A two-helix minibinder against an archaeal DUF559 protein

A phenylalanine near the target's C-terminus is the landmark of this site, an aromatic ring on a helical face lined with leucines and lysines. The target is an archaeal DUF559 domain-containing protein, possibly one domain of it, and the binder is a 71-residue minibinder. Nothing was assayed, so every structure and effect on binding here is a model's prediction.

Target sequence: MLTEKQEKTRAKKLFKKLYGKKAPHYKVLKKEHPVLFKAIMKHWNGYRAFLRSIKVEPPKPTPREKAFIEFSSRCAKRYYENGEWSTFEKEMKTLIDKICLDLGLTYIHNYKYPSMKGKGYYKFDFYFFLGSKELKARIECDGVFHRIGNTAERDKAIDDYLRSKGIETLRITIKDDPNKYAIKILAFLLKRIGDASEMATRRNRGFKKALRQKAS

Starting binder: MKEKEFKKVYKRFKKSLKKLQKILDEIDKKLDKAGGEEAAFDVWAEKSDELEKALKELKKILKKLMKLLEE

The binder's first helix lay against the target's Asp102, Leu103 and Leu130, while its second ran along the target from Ala187 past Phe207 to Lys214. Each variant was made from the best design so far, the parent, and compared with it. All substitutions were in the binder.

In the Leu17Phe/Phe41Val/Leu58Tyr variant, the predicted interaction with the target was greatly weakened. Leu17 had packed against the target's Leu103 and Ile193, Phe41 had covered its Phe207, Leu211 and Lys214, and Leu58 had grazed its Ile193 and Ser197. The variant found no reliable pose. Crowding by the new rings or lost coverage at position 41 could have been responsible.

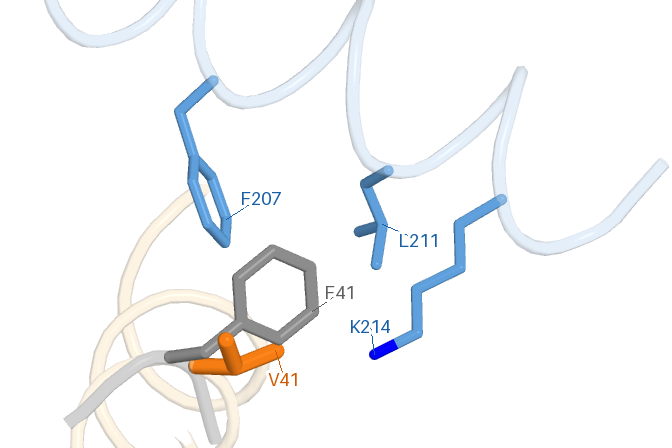
Phe41Val, overlaid on the parent's pose by the target's Phe207, Leu211 and Lys214, with the old side chain gray, the new one orange and target residues blue. Only one of the repeated predictions is pictured each time, with dashes for its possible hydrogen bonds; the discussion ignores those that don't recur across predictions.

Introducing Trp44Arg greatly increased the binder's predicted affinity, and this variant became the parent. Arginine lay against the target's Phe207, as tryptophan had, while the binder's Ser48 lost one of its hydrogen bonds to the target's Asn204. Arginine can pair favorably with an aromatic ring while tolerating water, but the contacts alone did not explain the gain.

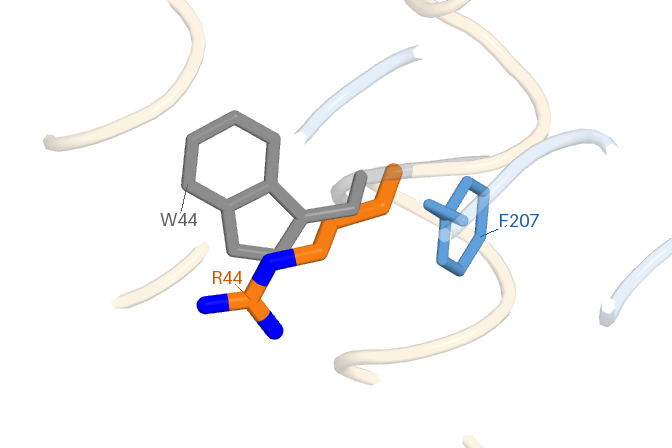
Trp44Arg beside the target's Phe207.

Binding after Phe41Tyr was predicted to be far worse than the parent's. The original ring had rested on the target's Phe207, Leu211 and Lys214, and with tyrosine no dependable pose emerged. Only a hydroxyl was added, suggesting that this largely nonpolar patch lacked either room or a hydrogen-bond partner for it.

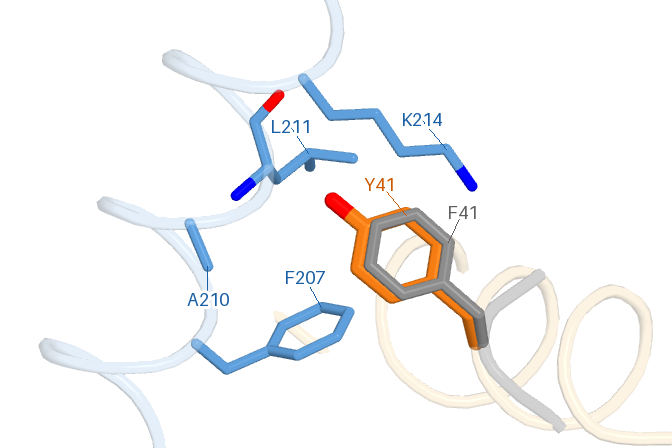
Phe41Tyr, overlaid on the parent's pose, with the target's Phe207, Ala210, Leu211 and Lys214.

With Phe13Tyr/Ser48Ala/Leu69Ile, the complex was expected to form far less readily. Phe13 had contacted the target's Leu103 and Leu190, and Leu69 its Leu186 and Ala187. Ser48 had sat against the target's Phe207 and Lys208, with a backbone hydrogen bond to Asn204. The variant could not be placed with confidence, and this result alone singled out no substitution.

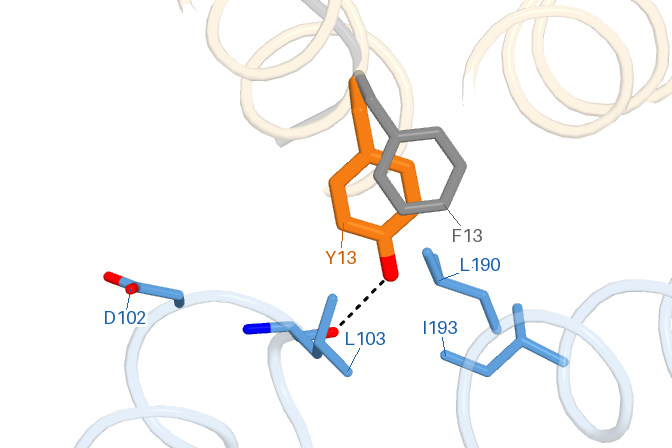
Phe13Tyr with the target's Asp102, Leu103, Leu190 and Ile193.

Asp32Glu kept predicted binding about steady and was not retained. Neither side chain, on the first helix, made lasting contact with the target, so lengthening the acid presumably mattered little.

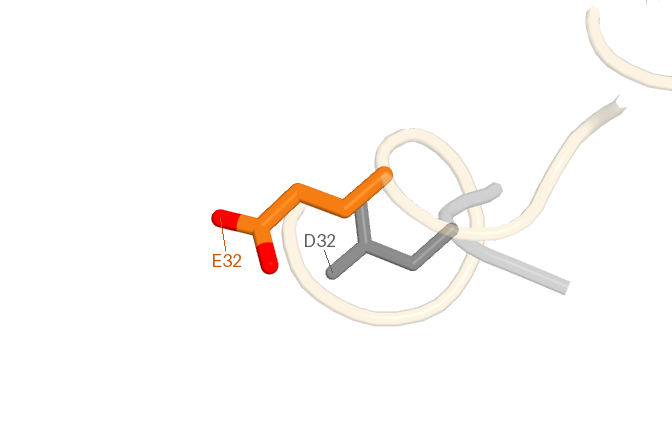
Asp32Glu, with no target residue close enough to draw.

The Arg44Tyr/Glu52Leu/Leu62Phe variant was predicted to be a severely impaired binder. In the parent, these positions had met the target's Phe207, Lys208 (through a salt bridge) and Leu190, respectively. The variant docked differently: Tyr44 lay on the target's Phe68 and Ile183 and hydrogen-bonded to the Asn179 backbone, Leu52 met its Arg64 and Phe68, and Phe62 its Leu130 and Ile193. Removing charges and adding hydrophobic surface may have made the original orientation less distinctive.

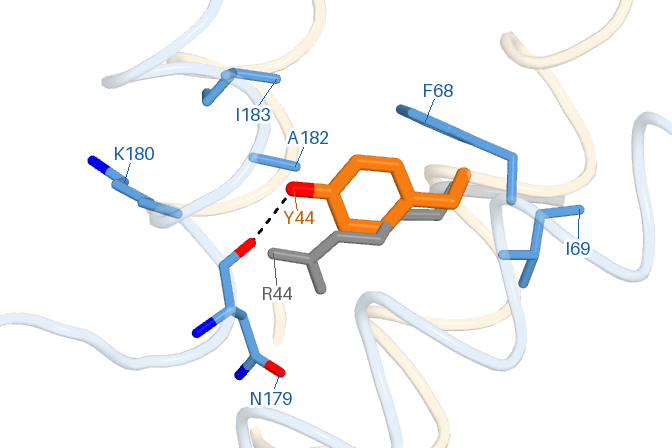
Arg44Tyr, with the parent overlaid on the variant's pose, near the target's Phe68, Asn179 and Ile183.

In the Lys30Arg variant, the modelled interaction was weakened. This first-helix position kept its positive charge and had no steady target contact before or after, so the contacts offered no explanation.

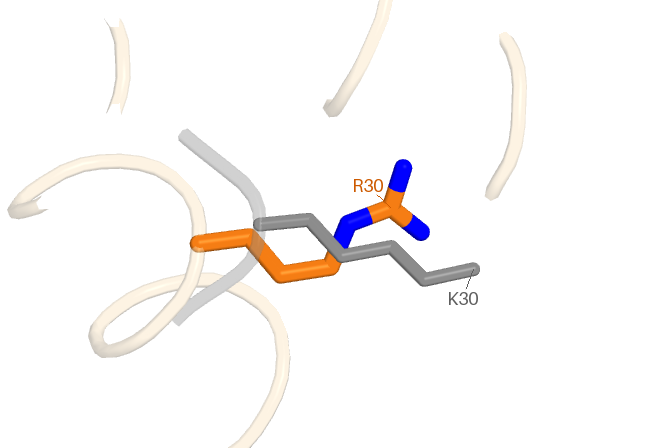
Lys30Arg, with no target residue near enough to show.

Introducing Ser48Pro/Glu52Asp/Leu69Ile sharply decreased predicted affinity. Ser48 had hydrogen-bonded to the target's Asn204, Glu52 had paired with its Lys208, and Leu69 had touched its Leu186 and Ala187. No trustworthy pose remained. Proline was the natural suspect, since it lacks the amide hydrogen needed within a helix and could have bent this one beside the target's Phe207.

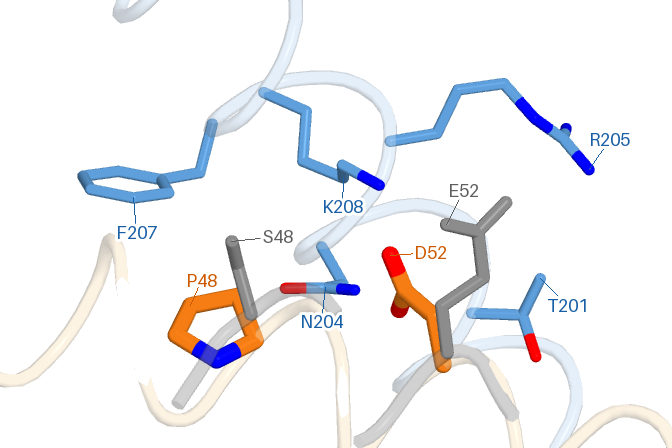
Ser48Pro and Glu52Asp, overlaid on the parent's pose, with the target's Asn204, Phe207 and Lys208.

Predicted binding after Leu24Ile/Leu62His was better than the parent's, and both substitutions were carried forward. Position 24 had no steady target contact with either residue. Leu62 had simply packed on the target's Leu190, whereas histidine hydrogen-bonded to that residue's backbone and settled against Gly194. The binder's Met66 also gained contact with the target's Lys191. Glycine leaves a helix backbone accessible, which plausibly suited a polar ring, although His62 was never tested alone.

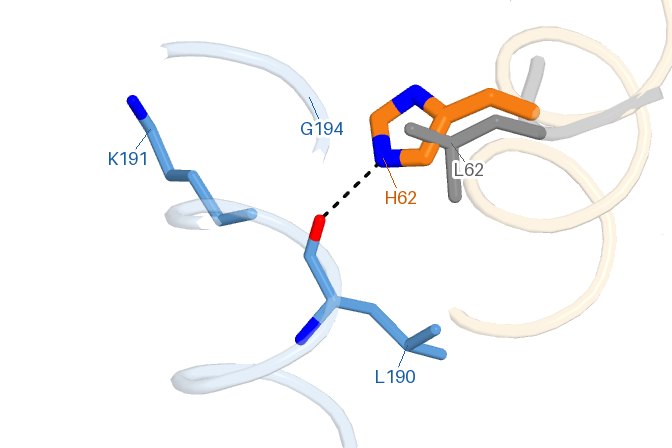
Leu62His with the target's Leu190, Lys191 and Gly194.

With Gln21Met/Glu52Asp/Leu69Ile, the complex was expected to form more readily, and this variant became the parent. Gln21 had only brushed the target's Leu130 and Gly131, while methionine packed against Leu130, a sensible nonpolar match. Asp52 kept the salt bridge to the target's Lys208, and Ile69 kept the contacts with its Ile183 and Ala187. Met21 made the clearest change, though the credit could not be divided. Tolerance of Asp52 and Ile69 here added to the suspicion of Pro48.

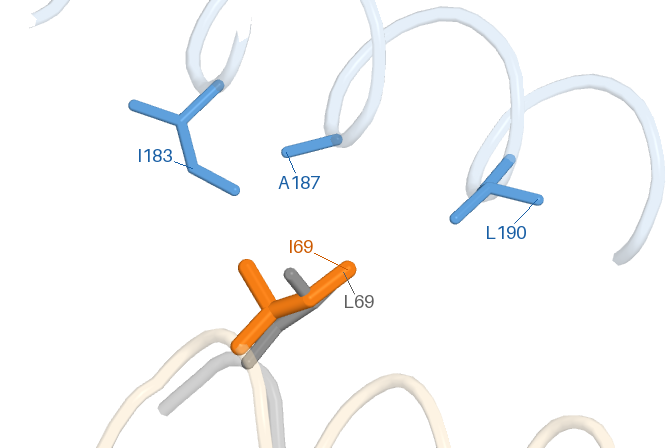
Leu69Ile with the target's Ile183, Ala187 and Leu190.

On its own, Phe13Tyr left predicted binding about level and was not kept. Tyrosine packed on the target's Leu103 and Leu190 as phenylalanine had. The binder's Phe6 gained contact with the target's Leu186, while Met66 lost the target's Lys191 and Ile69 its Ala187. With Tyr13 and Ile69 both tolerated, Ser48Ala became the likeliest cause of the earlier Phe13Tyr/Ser48Ala/Leu69Ile loss, although the parent had since changed.

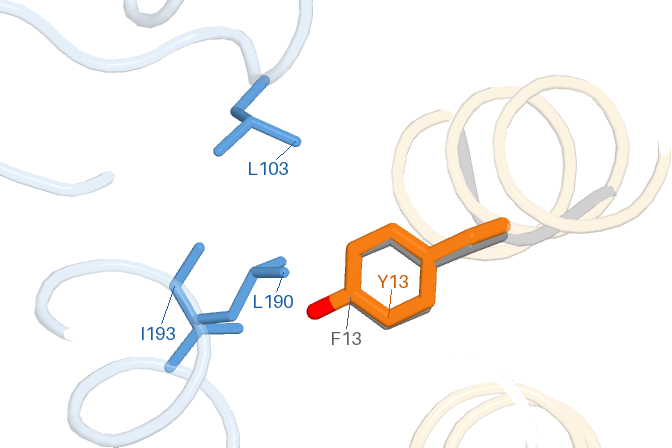
Phe13Tyr with the target's Leu103, Leu190 and Ile193.

The Asp28Ile variant was modelled as a much poorer binder. Asp28, on the first helix, had formed a salt bridge with Lys133 in a target loop, while isoleucine merely grazed the neighboring Ser132. The charge pair probably anchored this edge of the interface in a way a hydrocarbon side chain could not.

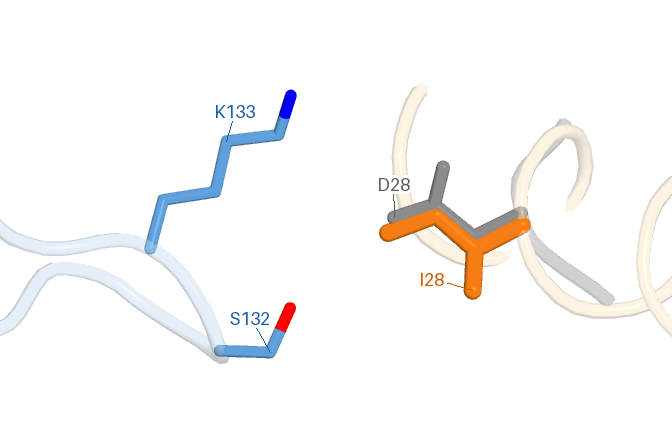
Asp28Ile with the target's Ser132 and Lys133.

In the Phe13Leu/Glu38Ala/Lys59Glu variant, the predicted interaction was weakened. Leucine scarcely reached the target's Leu103 and Leu190, where the ring had packed. Ala38 gave up a marginal contact with the target's Lys214, and Glu59 lost the salt bridge to its Glu198. Thinner packing and the charge reversal were both plausible causes.

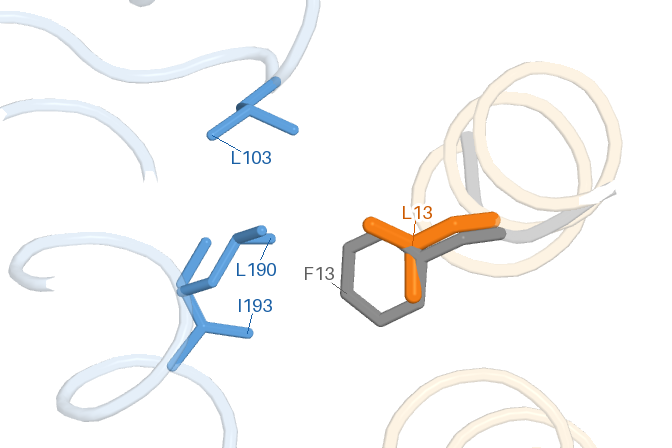
Phe13Leu with the target's Leu103, Leu190 and Ile193.

Introducing Leu65Asp greatly decreased predicted affinity. Leu65 had packed on the target's Leu190, but the pose shifted and aspartate hydrogen-bonded to the target's Ser197 instead. Burying a charge against leucine is costly, which likely drove the rearrangement.

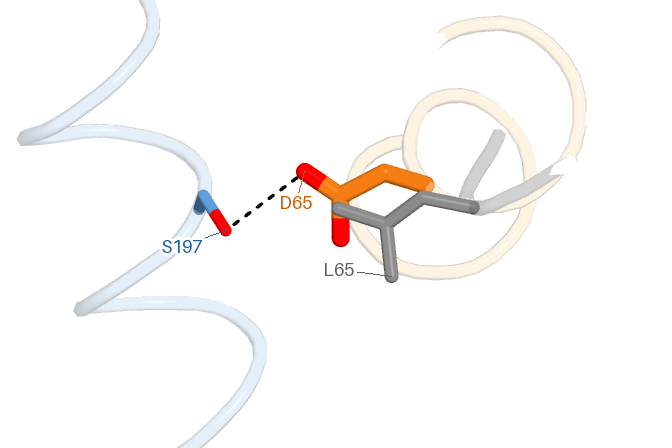
Leu65Asp, with the parent overlaid on the variant's pose, beside the target's Ser197.

Binding after Lys14Phe/Leu17Ile/Ala45Phe was computed to be far worse than the parent's, with no convincing pose. Lys14 had formed a salt bridge with the target's Asp102, Leu17 had contacted its Leu103 and Ile193, and Ala45 had fitted against its Phe207 and Leu211. The lost charge, the altered branching or a ring in alanine's small space could each have contributed.

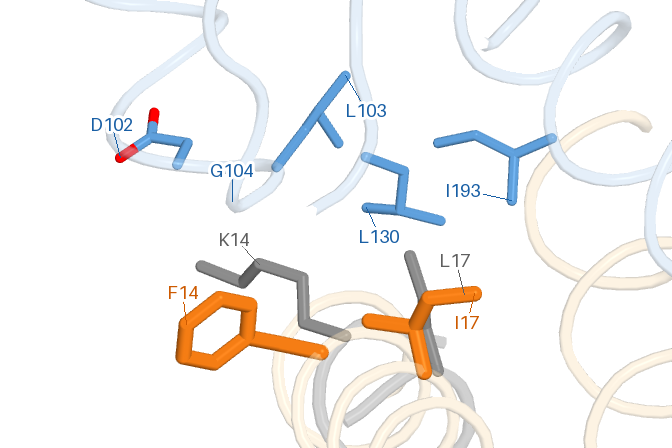
Leu17Ile and Lys14Phe with the target's Asp102, Leu103, Leu130 and Ile193.

With Ile24Thr/Asp52Ile/Leu58Ala, the complex was expected to form much less readily, and its pose was unresolved. Ile24 and Leu58 had only skimmed the target's Lys133 and Ser197, respectively, whereas Asp52 had paired with its Lys208. Losing that salt bridge may have mattered, but shrinking the other two side chains could also have loosened the binder's own fold.

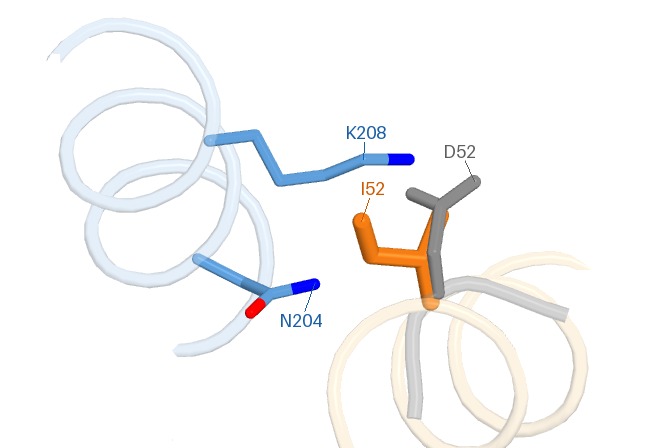
Asp52Ile, overlaid on the parent's pose, with the target's Asn204 and Lys208.

The best design overall carried Gln21Met/Leu24Ile/Trp44Arg/Glu52Asp/Leu62His/Leu69Ile. It was predicted to bind far better than the starting binder, with a confidently modelled interface.

Final binder: MKEKEFKKVYKRFKKSLKKLMKIIDEIDKKLDKAGGEEAAFDVRAEKSDELDKALKELKKIHKKLMKLIEE

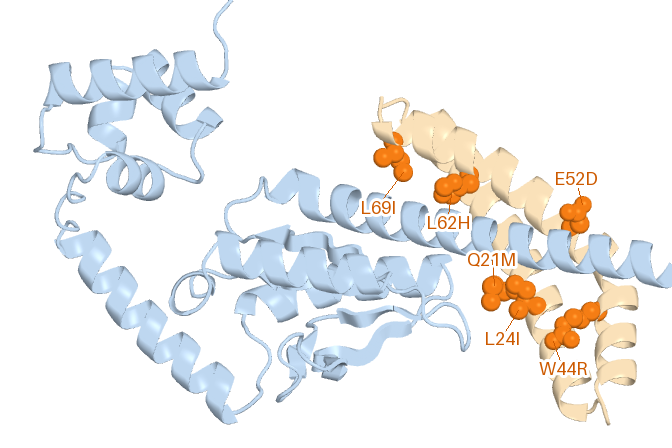
The final complex, with the target pale blue, the binder pale orange and the side chains that differ from the start as orange spheres.

Around the target's Phe207 and Leu211, the predictions favored a binder with phenylalanine at 41, arginine at 44 and, less certainly, alanine at 45 and serine at 48. Against the target's Leu103, Leu190 and Ile193, they favored an aromatic ring at 13 and leucines at 17 and 65. The binder's Met21 on the target's Leu130 and His62 beside its Gly194 each arrived within a favorable combination.

The favored designs also matched the target's charges, with binder acids at 28 facing Lys133 and at 49 and 52 facing Lys208, and binder lysines at 14 facing Asp102 and 59 facing Glu198. Only Asp28 was tested alone. The predictions argued against a hydroxyl on the ring at 41, a charge at 65, proline within the second helix, and trading salt bridges for hydrophobic side chains.